Researcher: The target is a Helicobacter RelE family toxin from a type II toxin-antitoxin system.

Target sequence: MSLGYKILINPKAKKQLQKLDFSLCQRIAKLFDTLQTIGNPRNKGKPLVANLAGFWRYRVGDWRIICEIVDSSNCIYVIDIRHRSEVYK

Starting binder sequence: SEKEEKERLYRKIKRLVNEILRKAEEKGYQVGGIRILFFSLLEEQYKKSVEALKKVIELLKEYLEEAKKKEVISEEEVEEYVKKMKEALQ

Folding the sequences together gives this model.
Amino acid sequence: MSLGYKILINPKAKKQLQKLDFSLCQRIAKLFDTLQTIGNPRNKGKPLVANLAGFWRYRVGDWRIICEIVDSSNCIYVIDIRHRSEVYK
Amino acid sequence: SEKEEKERLYRKIKRLVNEILRKAEEKGYQVGGIRILFFSLLEEQYKKSVEALKKVIELLKEYLEEAKKKEVISEEEVEEYVKKMKEALQ
Repeated sequence: MSLGYKILINPKAKKQLQKLDFSLCQRIAKLFDTLQTIGNPRNKGKPLVANLAGFWRYRVGDWRIICEIVDSSNCIYVIDIRHRSEVYK
Repeated sequence: SEKEEKERLYRKIKRLVNEILRKAEEKGYQVGGIRILFFSLLEEQYKKSVEALKKVIELLKEYLEEAKKKEVISEEEVEEYVKKMKEALQ
């Protein structure tokens, strides 16, 4: 457990965050705390499949936080935030 | 100018966020995630306007009130930061 991951938020996800209720944003911030301290961020969430293979999904209530985990730089990129109702799009 | 006022307000808000979160961290509160949130919001609002930046101050006040309830930040400290926020808006 010698390496922590840095959370970086891509432009699309930044715009999505500013539209969310602040209490939900704070719950997402707690997820970020967990991901930075857990050692292996893949111990939480689930991998995505098909055309999103290589990405990970984390859940905060009805919302899904889509991330790309880049081990070579110890970075987790938050790329998309989706409501569960958007899963079929 | 509007650009100069936006830059001045941005810097003051960034300083306030850092000060408040450092205080919470000194008391043992975990601040890594909330720091990421506030800087992301601050950067997005800075792209927009002075009025958009003022919304970040409103959210920071909301955070302060939660911190006060959890006894992470004293009532006196909250009053001090609120005063600094008012001064930043002038």

Modeller: Every structure and effect described here is a computed prediction, not a measurement.

Researcher: Does the binder mutation G33H raise, lower or preserve binding?

Modeller: It sharply lowers predicted binding. G33, in the binder's second helix, hydrogen-bonds through its backbone to target D33. With histidine no reliable pose emerges, perhaps because such a close approach leaves no room for a ring.

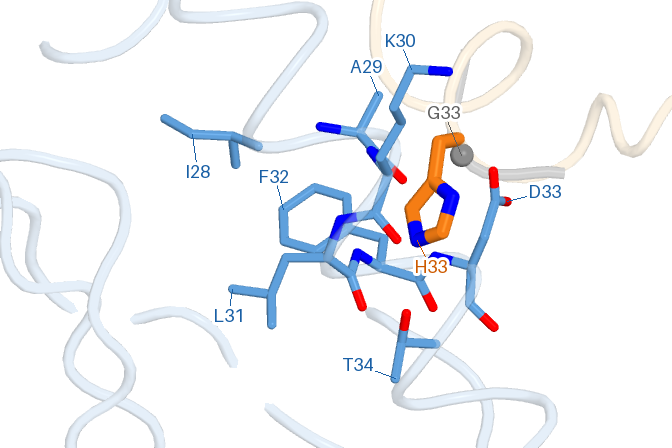
G33H overlaid on the parent's pose near target A29, F32 and D33, with the old residue gray, the new orange and the target's blue. Only one of the repeated predictions is pictured each time, with dashes for its possible hydrogen bonds; the discussion ignores those that don't recur across predictions.

Researcher: Does binding survive I36V with S40Y intact?

Modeller: No, it is predicted to weaken greatly. Binder I36 rests against target I7, I9 and F32, while S40 grazes target I9 and K14. The candidate cannot be placed confidently, and either mutation could be responsible.

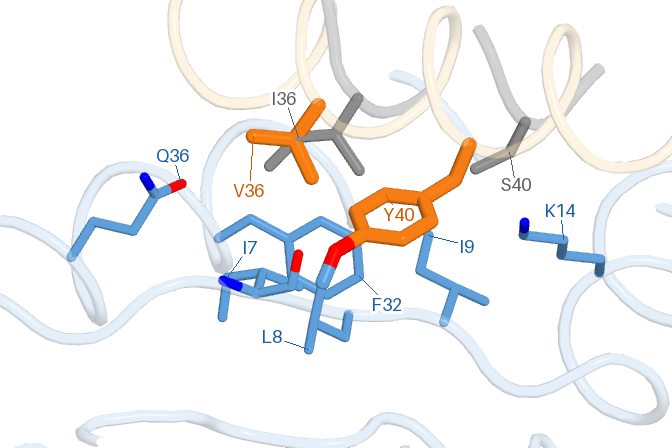
I36V and S40Y beside target I7, I9, K14 and F32.

Researcher: Does E62A lose or gain affinity?

Modeller: It loses much of its predicted affinity. E62, in the binder's third helix, leans on target F22. Alanine leaves the pose uncertain, possibly because it is too short to cover that ring.

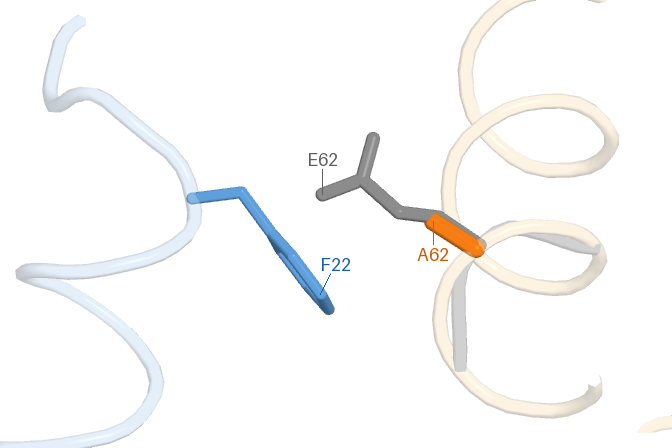
E62A beside target F22.

Researcher: What do S40A and E66D together do to binding?

Modeller: They raise predicted binding, and this candidate becomes the parent. A40 still grazes target I9 and K14, while D66 loses glutamate's hydrogen bond to target Q26. Binder I34 gains target A29, and binder L37 and L41 reach target L17, though I36 leaves target I7. The added packing may explain the gain, but neither mutation can be credited alone.

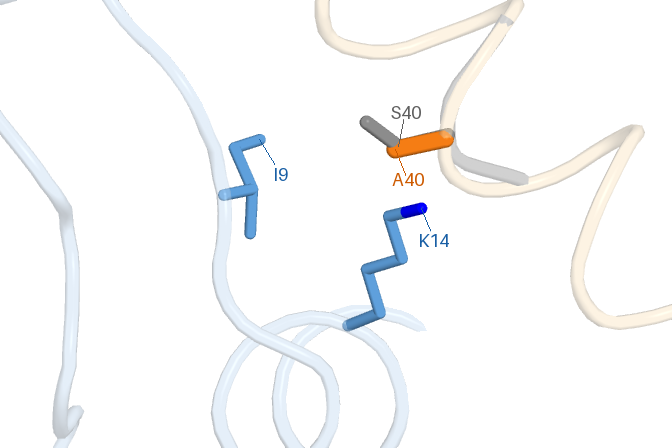
S40A beside target I9 and K14.

Researcher: Does binding withstand I36M?

Modeller: No, modelled binding weakens severely. Isoleucine sits against target I9 and F32, whereas methionine yields no dependable pose. Both are hydrophobic, so shape probably matters here.

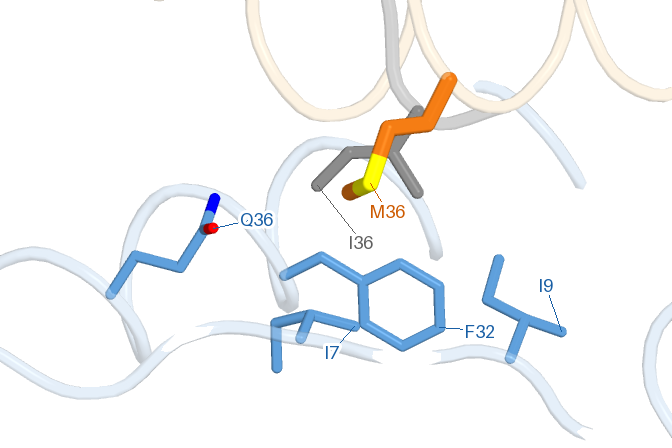
I36M beside target I7, I9 and F32.

Researcher: Is affinity lost or gained with L37I?

Modeller: The predicted gain is large, making this the new parent. Leucine touches target L17, F22 and C25; isoleucine keeps L17 and trades the others for target A29 and F32. Binder I34 also picks up target F22 and Q26. Branching nearer the backbone seems to fit this hydrophobic patch better.

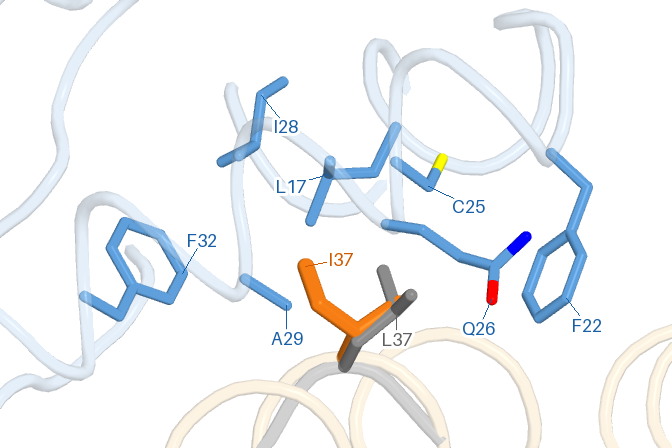
L37I among target L17, F22, C25, A29 and F32.

Researcher: Does A40V raise, lower or preserve binding?

Modeller: It raises computed binding and is carried forward. Alanine only brushes target I9, K14 and L17, while valine nestles against them, plausibly filling a gap. Binder I37, L41 and E44 gain target C25, F22 and Q18 respectively, though I37 loses target F32 and L41 loses target L17.

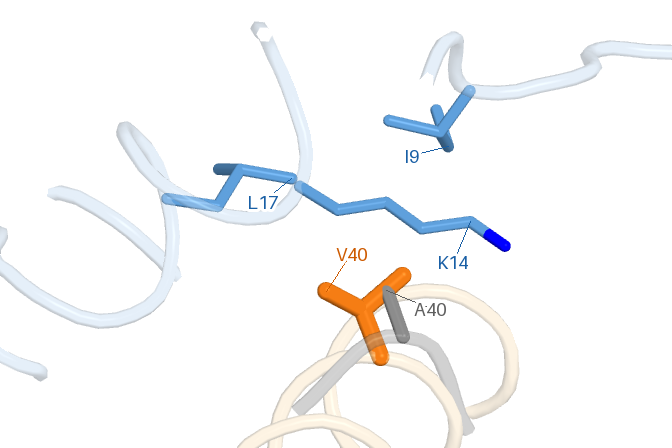
A40V beside target I9, K14 and L17.

Researcher: Does binding survive Q45R intact?

Modeller: Yes, predicted binding is about the same, and the parent stays. Glutamine hydrogen-bonds to target Q18 and arginine bonds to that residue's backbone, apparently an even exchange, although binder I37 loses target C25.

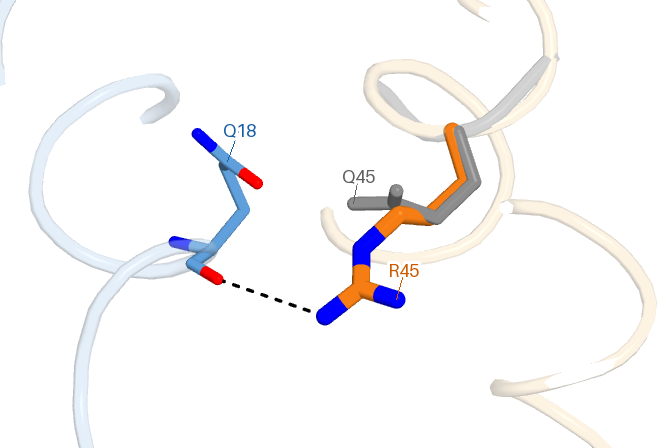
Q45R beside target Q18.

Researcher: Does I37N lose or gain affinity against the parent?

Modeller: It is predicted to lose heavily. Isoleucine contacts target L17, C25 and A29, while asparagine gives no trustworthy pose. Burying a polar amide among those side chains is probably costly.

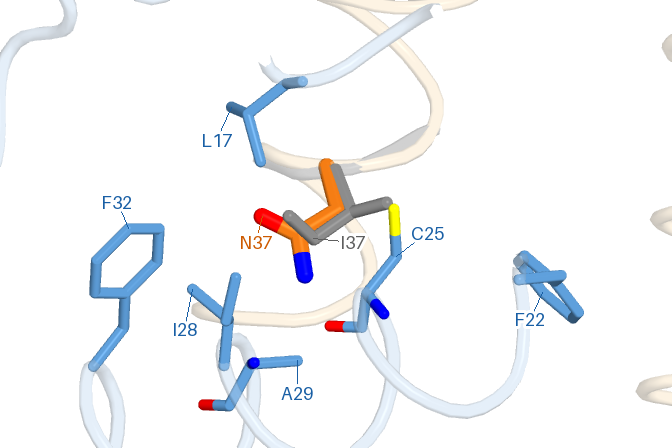
I37N overlaid on the parent's pose near target L17, C25 and A29.

Researcher: How does E44D affect binding?

Modeller: It greatly lowers predicted binding. Glutamate lies against target K14 and Q18, but aspartate keeps only Q18. Binder V40 also loses target I9 and L17, and binder Q45 its hydrogen bond to target Q18, suggesting that the shorter side chain unsettles its neighbours.

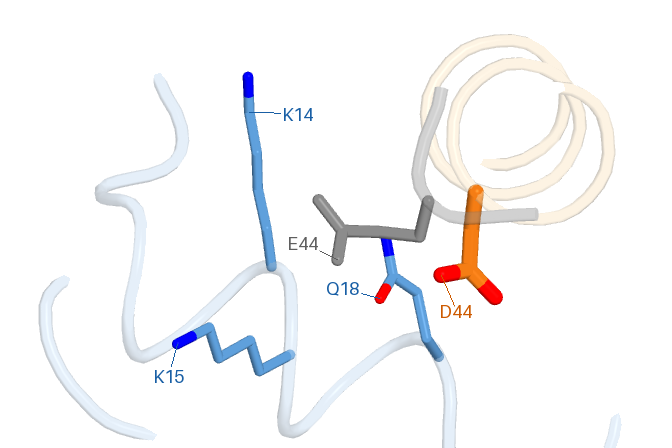
E44D beside target K14, K15 and Q18.

Researcher: Does binding hold up under K70Y?

Modeller: No, it is expected to weaken. Lysine sits near the similarly charged target K30. Tyrosine removes that pairing but makes no lasting contact, while binder I37 regains target F32. These contacts don't explain the loss.

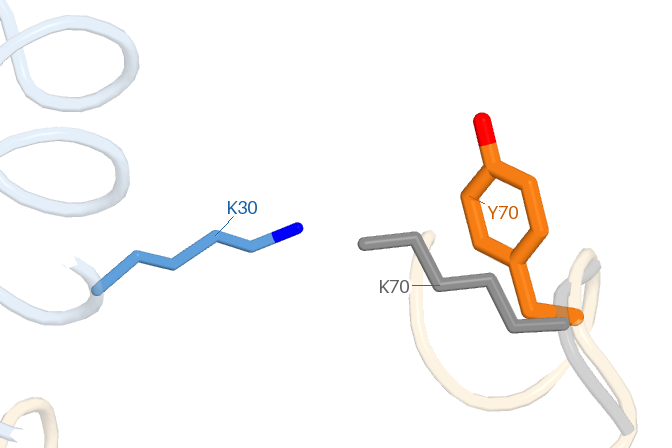
K70Y near target K30.

Researcher: Does I36K with D66H lose or gain affinity?

Modeller: It loses predicted affinity. In this parent, I36 touches target I7, I9 and F32, and D66 hydrogen-bonds to target Q26. Lysine keeps only I7, adding a hydrogen bond to its backbone, and histidine merely skims Q26. Binder V40 also loses target I9. Either mutation could carry the cost.

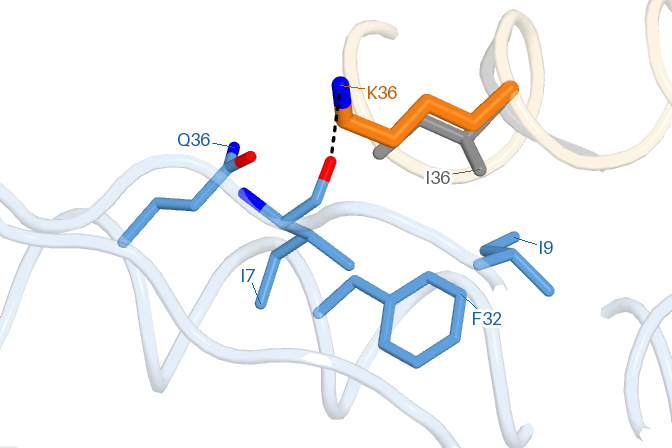
I36K beside target I7, I9 and F32.

Researcher: Do G32R and I37L together raise, lower or preserve binding?

Modeller: They lower modelled binding steeply. Glycine hardly meets target D33 and Q36, whereas arginine lies against Q36. Leucine swaps target A29 for F22 and Q26, both of which binder I34 loses, and binder L41 also leaves target F22. That fits the earlier preference for isoleucine, though arginine may contribute.

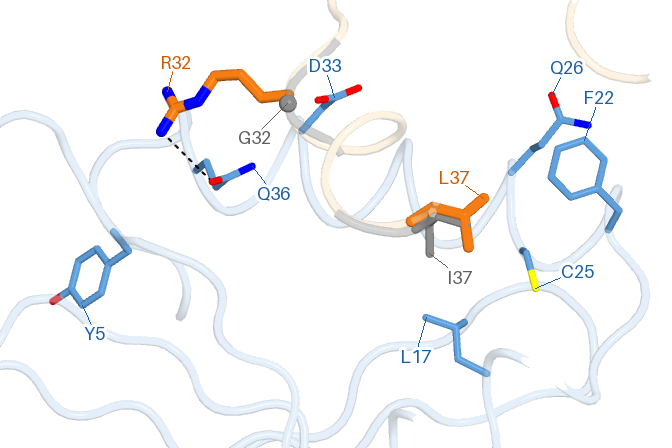
G32R and I37L with target L17, F22, C25, Q26, D33 and Q36.

Researcher: Does binding survive I36H with E44D?

Modeller: No, predicted binding falls drastically. The parent's I36 covers target I7, I9 and F32, and its E44 meets target K14 and Q18; the candidate has no convincing pose. E44D is harmful alone, so histidine's share is unclear.

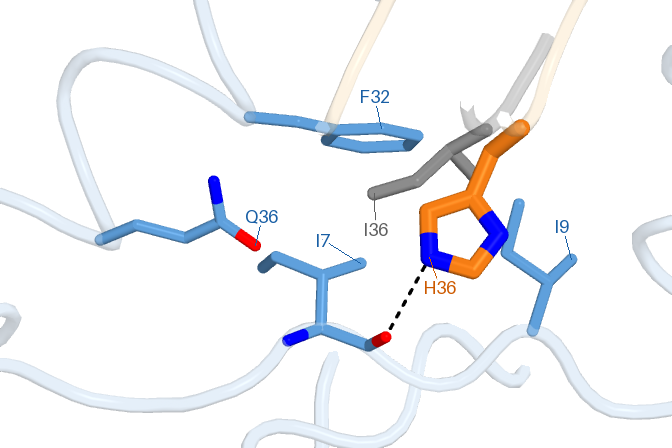
I36H beside target I7, I9 and F32.

Researcher: Is affinity lost or gained with V40D?

Modeller: A large loss is predicted. Valine fits against target I9, K14 and L17, while aspartate scarcely reaches the first two. Binder L41 loses target F22, and binder E43 its salt bridge to target K14. Despite the nearby lysine, this spot seems to prefer nonpolar packing.

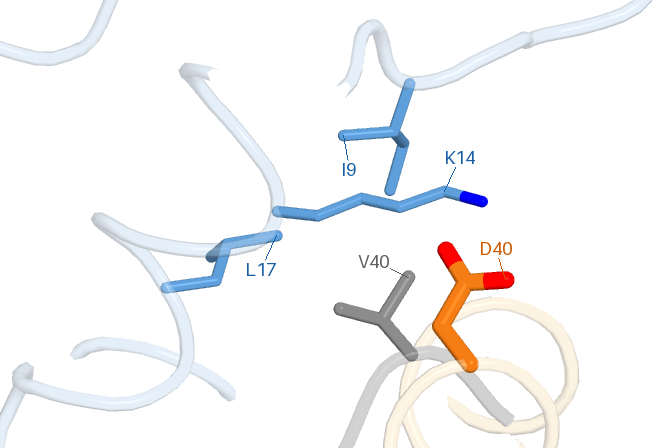
V40D beside target I9, K14 and L17.

Researcher: What does L59D do to binding?

Modeller: It raises predicted binding and joins the parent. Both leucine and aspartate touch target F22 from the binder's third helix, so the contacts leave the gain unexplained.

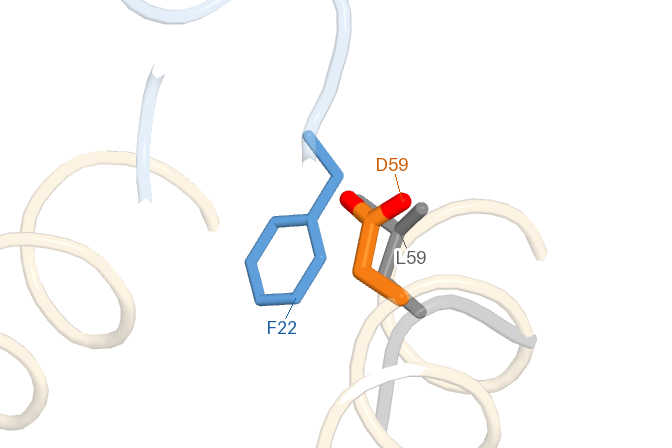
L59D beside target F22.

Researcher: Does binding stay intact with E43A and E44D?

Modeller: No, computed binding weakens. A43 still touches target K14 but cannot form glutamate's salt bridge, and D44 lets go of target K14 and Q18. Binder K48 loses its hydrogen bond to target Q18, while the backbone of binder V40 gains one. A looser hold on those target residues is the likely cause, though alanine's part isn't isolated.

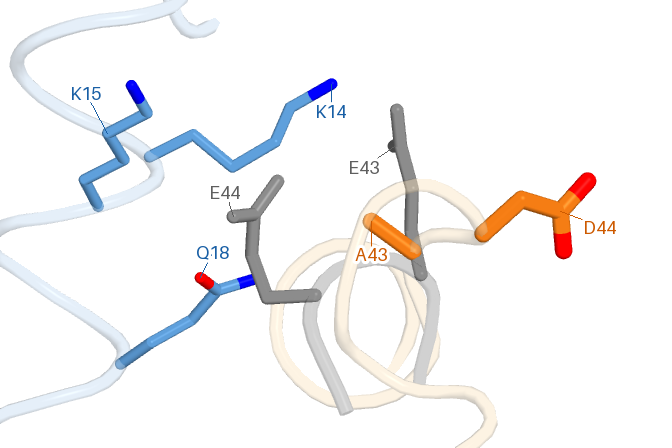
E43A and E44D beside target K14, K15 and Q18.

Researcher: Which design is best overall?

Modeller: The one carrying L37I, S40V (by way of alanine), L59D and E66D. It has a confident pose and is predicted to bind far better than the start.

Final sequence: SEKEEKERLYRKIKRLVNEILRKAEEKGYQVGGIRIIFFVLLEEQYKKSVEALKKVIEDLKEYLEDAKKKEVISEEEVEEYVKKMKEALQ

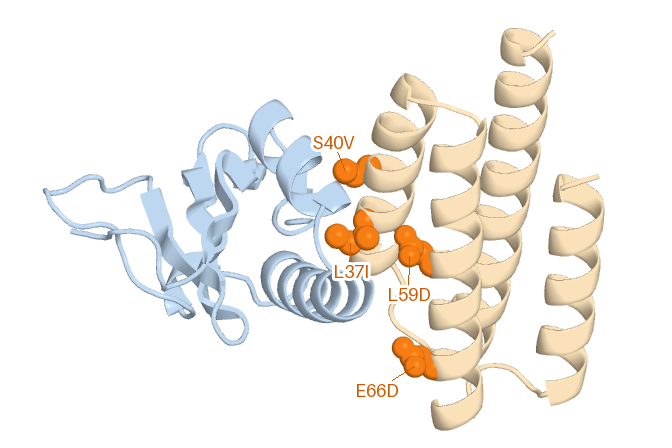
The final complex, with the target pale blue, the binder pale orange and side chains that differ from the start as orange spheres.

Researcher: What does this target want from a binder?

Modeller: The predictions favor branched hydrophobic side chains along the binder's second helix: I36 against target I7, I9 and F32, I37 against target L17 and A29, and V40 against target I9, K14 and L17. They also favor keeping glycine at 33, beside target D33, and glutamate's reach at 44, across target K14 and Q18. Binder E43 and K48 add polar links to that pair.

On the third helix, they favor E62 and D59 beside target F22, which binder I34, F38, L41 and Y63 also surround. As single mutations, they disfavor histidine at 33, methionine at 36, asparagine at 37, aspartate at 40 or 44, alanine at 62 and tyrosine at 70.